# Side-chain swaps in a minibinder against a streptococcal glyoxalase superfamily protein

The target was a glyoxalase/bleomycin resistance protein/dioxygenase superfamily protein from Streptococcus.

Target sequence: MLFSEDQVGLAENALKTYQECFVGSYVERISYYQSGEALLEEAKINYSQLRIGQRDLILMDHGYGGENSFNEAFSFMLLVDTQEEADAYYEHLSAIPEEEICGWAKDTYGVSWQIVPRMMMASQLTSSQEKMQALNQAILKMKRLDIAEIEKLLNS

Starting binder sequence: PTEGEQNIIDFAKDKMRARMELKGLDPDSIESVELDFKSISDFILTFDTPDIVFVTVNIDPNAKQ

A model of the two together, with the target as the first chain:
Amino acid sequence: MLFSEDQVGLAENALKTYQECFVGSYVERISYYQSGEALLEEAKINYSQLRIGQRDLILMDHGYGGENSFNEAFSFMLLVDTQEEADAYYEHLSAIPEEEICGWAKDTYGVSWQIVPRMMMASQLTSSQEKMQALNQAILKMKRLDIAEIEKLLNS
Amino acid sequence: PTEGEQNIIDFAKDKMRARMELKGLDPDSIESVELDFKSISDFILTFDTPDIVFVTVNIDPNAKQ
């Protein structure tokens, strides 16, 4: 994750946001730019590594002037077991409610997230293509994926 | 992929199309969606702590903005 343009210098804030969001996460490694090392004065984090469960996220400020931004071509999917878990992720990660569609969320840094019920993904693995295509049509109309509503649809 | 894996890929594509339509982008620009199926299968089968799945979308560079 490379913080560029108007996001340069925000990698440290993002580390704090994600540590609060992901219980048990921790910064494994952090390195700051030294005085005069970066061309951009606002760049702070040269390299950082955040452990979330079994994954490592690398967060960096662009120290040398780049034109990259976060977009939907790369996103993170979070599998949730309860609606309360989903709501907690939206509280930490959804900065733009208008971009919430079918489990999507965009955070204040422009990073894209998908908050998806585990039970629904389990149903995708075990059910026929025809049944899942019909279910997906109803689910695609939701903003936040509602576990109770999905369970109701699966049991119809 | 298995039928179940294909269901997950199809759903991921449909979710991406819905997001792109919301933003006024061309949903037909999506060539493929890549998922870490090992992580998804482990999470579903073990019912362990939530894991993060990385989702990558390959987009036609000539698609409308």

All structures and effects on binding described here were predicted by computation, not measured.

## The helix and its neighbouring strands

The first variant, E5S/D10G in the binder's helix, reduced predicted binding. Binder E5 had only grazed target L125, while D10 had hydrogen-bonded to target Q129. The variant could not be placed reliably, so its contacts were unknown. Serine and especially glycine favor helices less than the residues they replaced, which may have mattered. The starting sequence remained the working design.

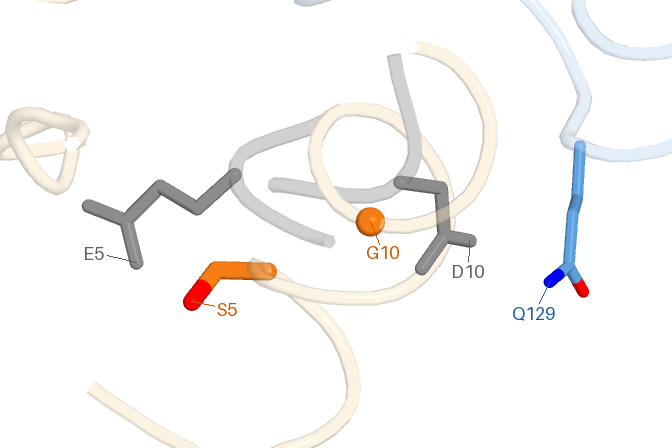
E5S/D10G laid onto the earlier design's pose near target Q129, with old side chains in gray, new ones in orange and target residues in blue. The close-ups each come from a single predicted structure, whose polar contacts are dashed; the text goes by what most predictions agree on, which may be fewer bonds.

With the helix swap E5L alone, predicted binding was essentially unchanged. Like glutamate, leucine merely brushed target L125, apparently too peripheral to bury much of its hydrophobic surface. Small gains elsewhere, including binder K15 packing against target Q114, brought no clear benefit, and the swap was not kept.

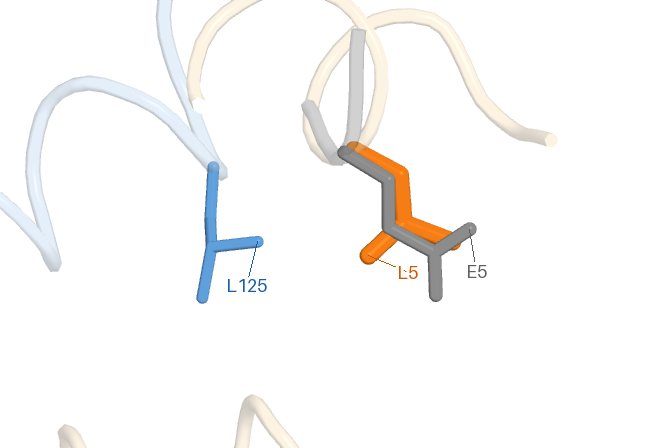
E5L beside target L125.

D14L/F43K, in the helix and second strand, left predicted binding about the same. Binder L14 retained the aspartate's contact with target L140 and also reached N136. Binder K43 preserved a backbone hydrogen bond to target R118 but brought a positive charge near target R55. A packing gain and a repulsion may have cancelled, or both may have been minor. Neither swap was retained.

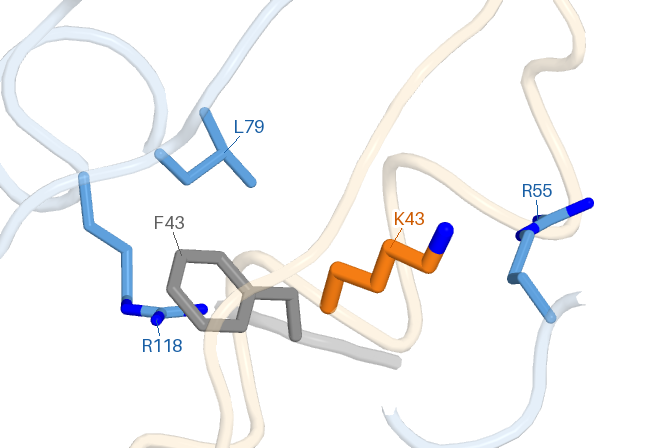
F43K with target R55, L79 and R118.

The helix swap D10N made no appreciable difference to predicted binding and was set aside. Asparagine lost the hydrogen bond to target Q129 and only skimmed Q129 and N136. That bond therefore seemed dispensable, and its loss was an unlikely explanation for the E5S/D10G result.

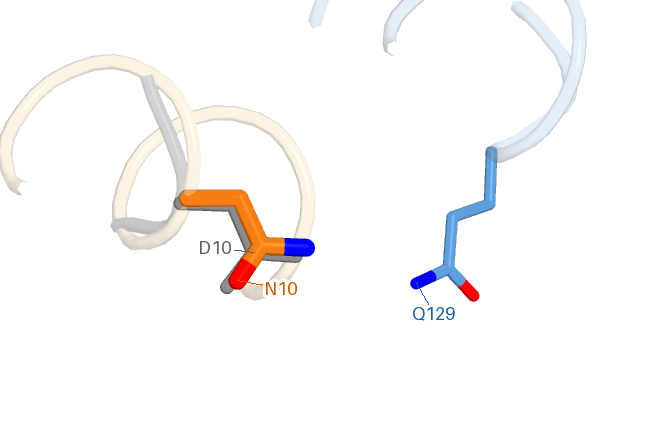
D10N near target Q129.

For G4S/I8L, a turn apart on the helix, predicted binding was reduced. Binder G4 had lain at the edge of target Q124 and L125, and I8 had nestled against both and against M121. No dependable pose emerged for the variant, which was dropped. This patch may have had little room for an added or differently branched side chain, but neither swap could be singled out.

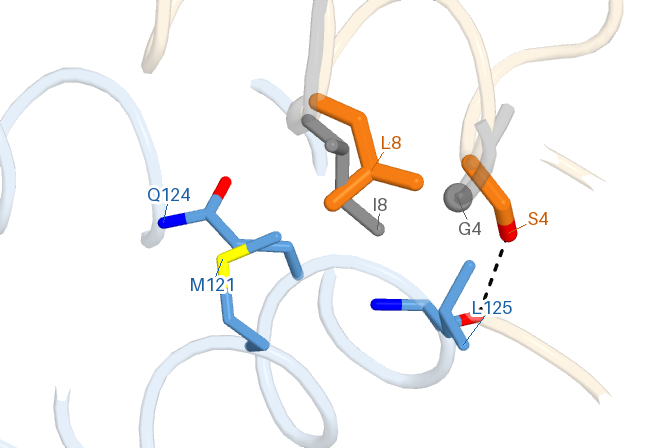
G4S/I8L with target M121, Q124 and L125.

Combining A18F in the helix with V55T in the third strand also reduced predicted binding. Binder A18 had made marginal contact with target I101, while V55 had paired with the backbone of target S75 and rested against M77. The variant's placement was uncertain, and it was discarded. Crowding by phenylalanine and a polar hydroxyl beside methionine were both plausible causes.

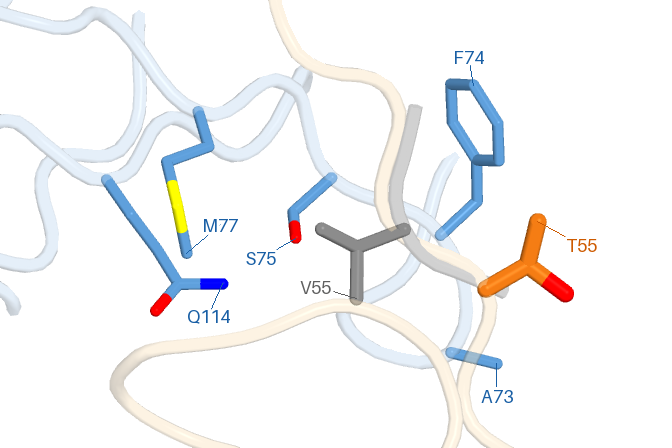
V55T with target A73, F74, S75, M77 and Q114.

Predicted binding was effectively unchanged by F47W in the second strand. Phenylalanine had lain against target R118, and the larger indole reached D81 as well. Extra coverage of these charged residues seemed to be worth little, and the working design kept F47.

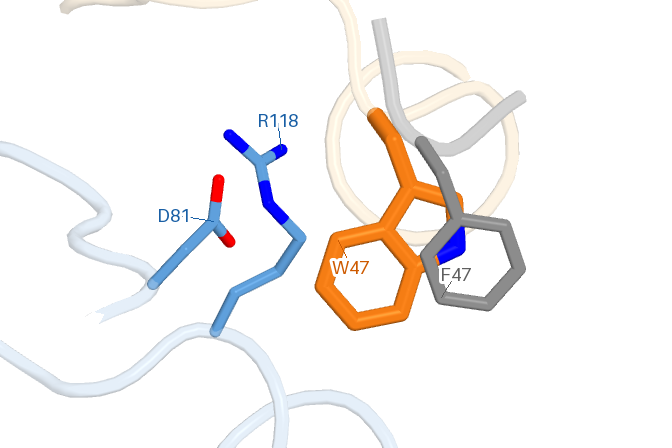
F47W beside target D81 and R118.

## The helix face and the third strand

The helix pair A12G/K15L greatly improved predicted binding and became the working design. Binder position 12 had no persistent target contact before or after. L15 gave up the lysine's hydrogen bond to target Q114 but retained the packing against C102 and the backbone hydrogen bond to W104. The binder also shifted, bringing its F11 onto target M77 and V116 and its F37 onto target L125. Removing a charge from largely nonpolar surroundings may have allowed a closer fit, although the glycine could also have contributed and neither swap was tried alone.

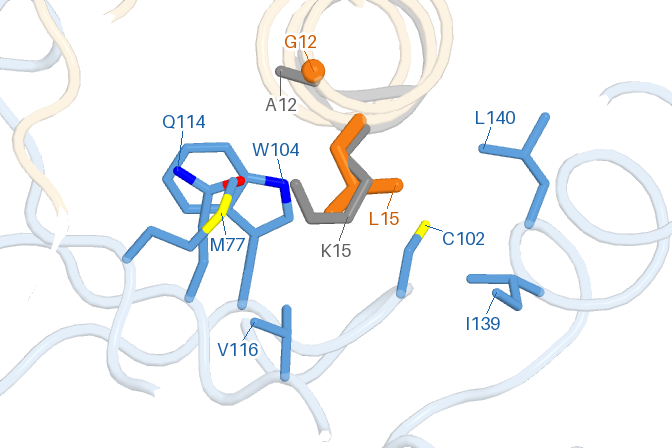
A12G/K15L with target M77, C102, W104, Q114 and V116.

On this background, G4S/F54T in the helix and third strand sharply reduced predicted binding and was not adopted. Binder F54 had covered target E72 and A73, whereas threonine reached only A73. Position 4 stayed marginal, but neighbouring binder E3 lost its hydrogen bond to the backbone of target Q129. Losing the aromatic ring may have been costly. G4S had now appeared in two unfavorable pairs, however, so it was also suspect.

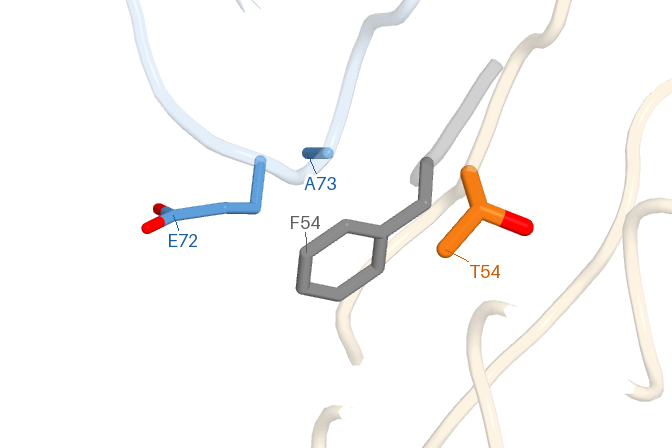
F54T beside target E72 and A73.

F11Y in the helix left predicted binding much as it was. Tyrosine occupied the same pocket, lined by target M77, V116, M120, M121, N136 and I139, though it no longer packed against Q124. The ring seemed to supply the useful interaction, with no net gain from the hydroxyl, and F11 stayed.

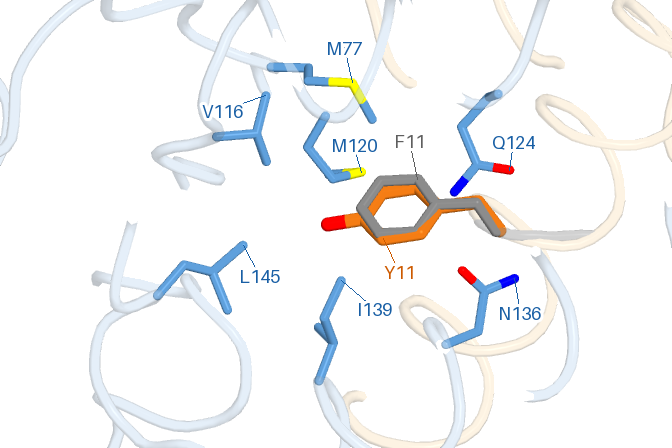
F11Y among target M77, V116, M120, Q124, N136 and I139.

With N7W/T56Q, in the helix and third strand, predicted binding was greatly reduced. Binder N7 had hydrogen-bonded to the backbone of target Q124 and S127. Tryptophan still lay against target Q124 and M132 but did not form those bonds. Binder Q56 reproduced the threonine's hydrogen bonds to target S75 and Q114 and its contact with M77. Position 7 was thus the likelier cause, though not an isolated one, and both swaps were dropped.

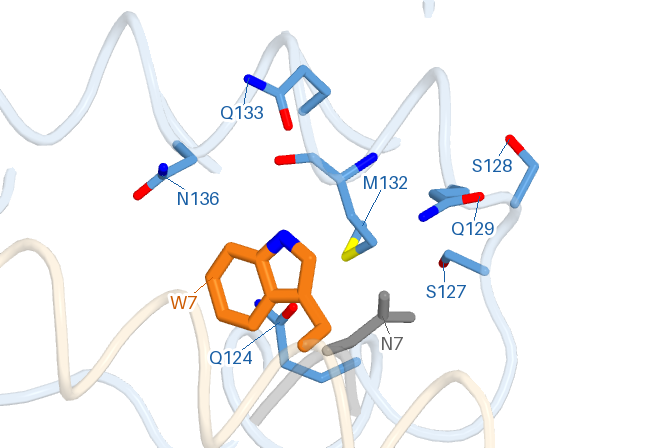
N7W with target Q124, S127, Q129, M132 and N136.

## The surfaces around target W104, R118 and L125

The helix swap R19I improved predicted binding and was carried into the working design. Arginine had formed salt bridges with target E72 and E99, hydrogen-bonded to S112 and leaned on W104, but it also sat near the positive K106. Isoleucine packed against target E72, I101 and W104. A compact hydrophobic fit, perhaps with relief of repulsion, appeared to outweigh the lost polar interactions.

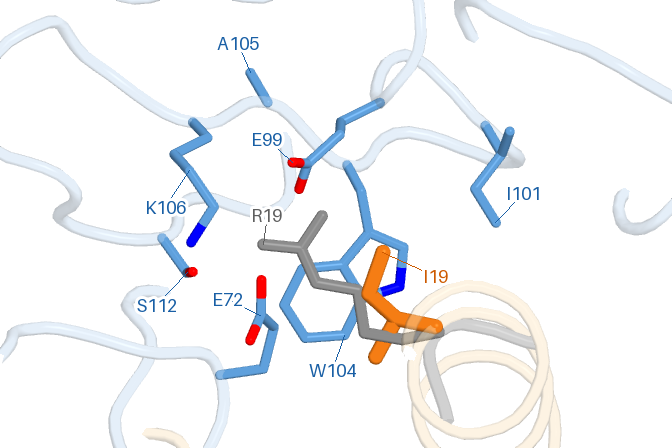
R19I with target E72, E99, I101, W104, K106 and S112.

F47P in the second strand strongly reduced predicted binding. In the working design, binder F47 no longer had a lasting target contact, and proline only grazed target D81 and R118. Yet the pose moved, and binder F11 came away from target M77 and V116. Because tryptophan had been tolerated here earlier, the damage probably arose in the backbone: proline lacks the amide hydrogen used in strand pairing and can distort a sheet. The swap was rejected.

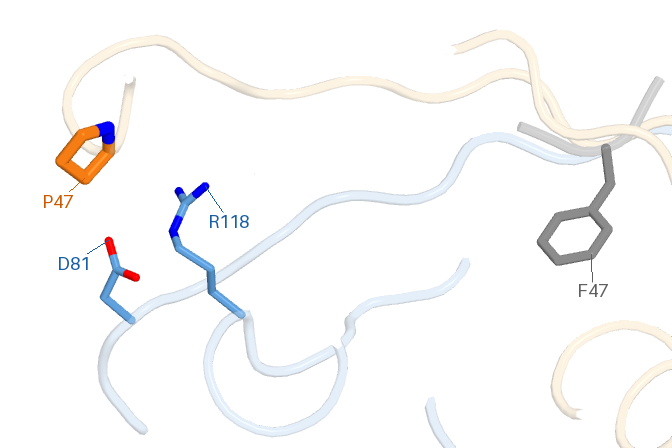
F47P near target D81 and R118, with the old binder laid onto the new pose.

When the helix received I19K, predicted binding was greatly reduced. Lysine kept contact with target E72 and W104 and gained a salt bridge to E99 and a hydrogen bond to its backbone, but it lost I101. The binder shifted, separating its F11 from target M77. Both arginine and lysine had now fared worse than isoleucine, suggesting that this site rewarded nonpolar packing over charge pairing. I19 was retained.

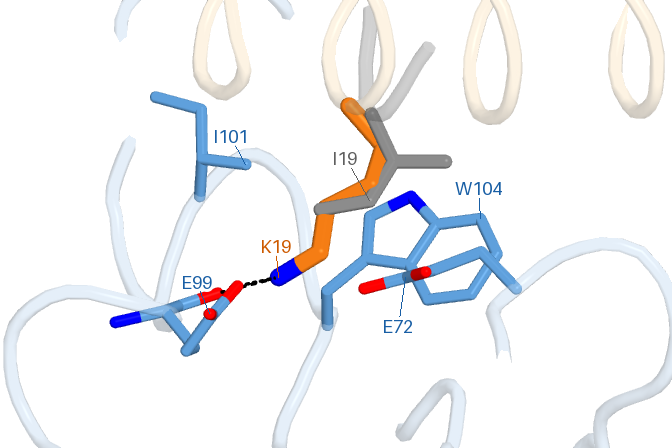
I19K with target E72, E99, I101 and W104.

N7L, near the start of the helix, reduced predicted binding and was not kept. Leucine packed against target M121, Q124 and L125 but could not replace the asparagine's hydrogen bonds to the backbone of Q124 and S127. As with N7W/T56Q, binder E3 also lost its bond to the backbone of target Q129. This single swap supported the inference that the small amide of N7 helped position the helix.

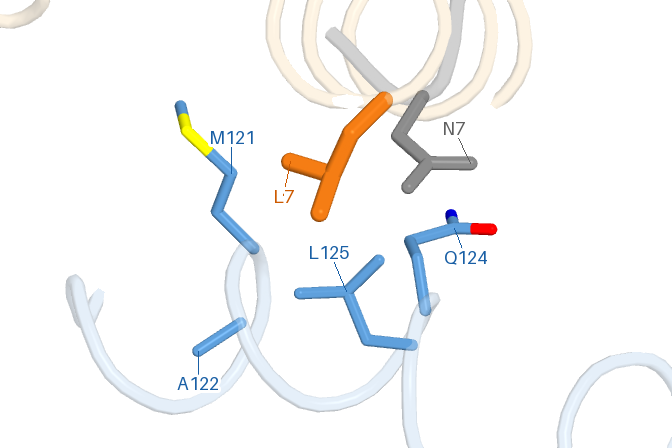
N7L near target M121, A122, Q124 and L125, with the old binder laid onto the new pose.

The loop swap I40V left predicted binding practically unchanged. Isoleucine had touched target R118, A122 and L125, while valine met M121 and L125. Either branched hydrophobic residue seemed adequate, and the working design kept I40.

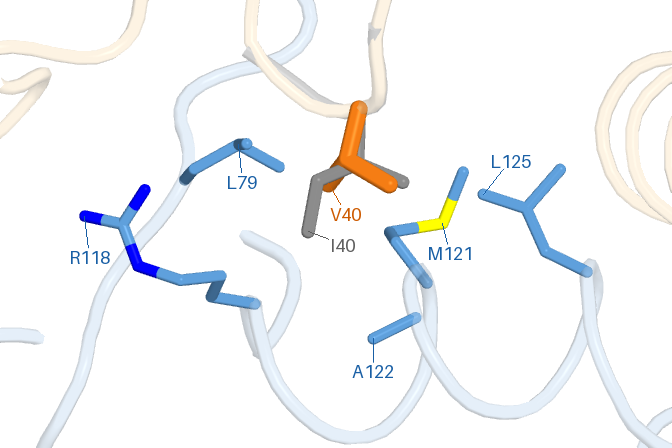
I40V with target L79, R118, M121, A122 and L125.

## The interface as a whole

The best design carried A12G/K15L/R19I. Its predicted binding was greatly improved over the start, and its interface was modelled with confidence.

Final binder sequence: PTEGEQNIIDFGKDLMRAIMELKGLDPDSIESVELDFKSISDFILTFDTPDIVFVTVNIDPNAKQ

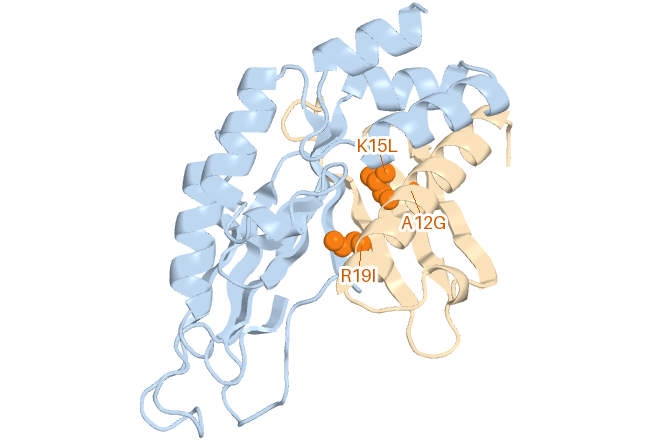
The final complex, with the target in pale blue, the binder in pale orange and the A12G/K15L/R19I positions as orange spheres.

The predictions favored a binder helix with a mostly hydrophobic face and a polar anchor. That meant an aromatic ring at position 11 for the pocket around target M77, V116 and M120, isoleucine at 19 against target I101 and W104, and asparagine at 7 to bond with the backbone of target Q124 and S127. Leucine at 15 and glycine at 12 were favored as a pair. Alongside the helix, binder V55, V57 and I59 paired with the target backbone between A73 and L79, although their individual contributions were not established.

The predictions disfavored a positive charge at binder position 19, a hydrophobic replacement for N7, and proline at 47, even though that position had no stable target contact in the best design. E5S/D10G, G4S/I8L, A18F/V55T and G4S/F54T were unfavorable as pairs, which argued for caution with each member. Adding hydrophobic bulk at binder positions 5, 14 or 47 offered no clear predicted benefit in the variants tried.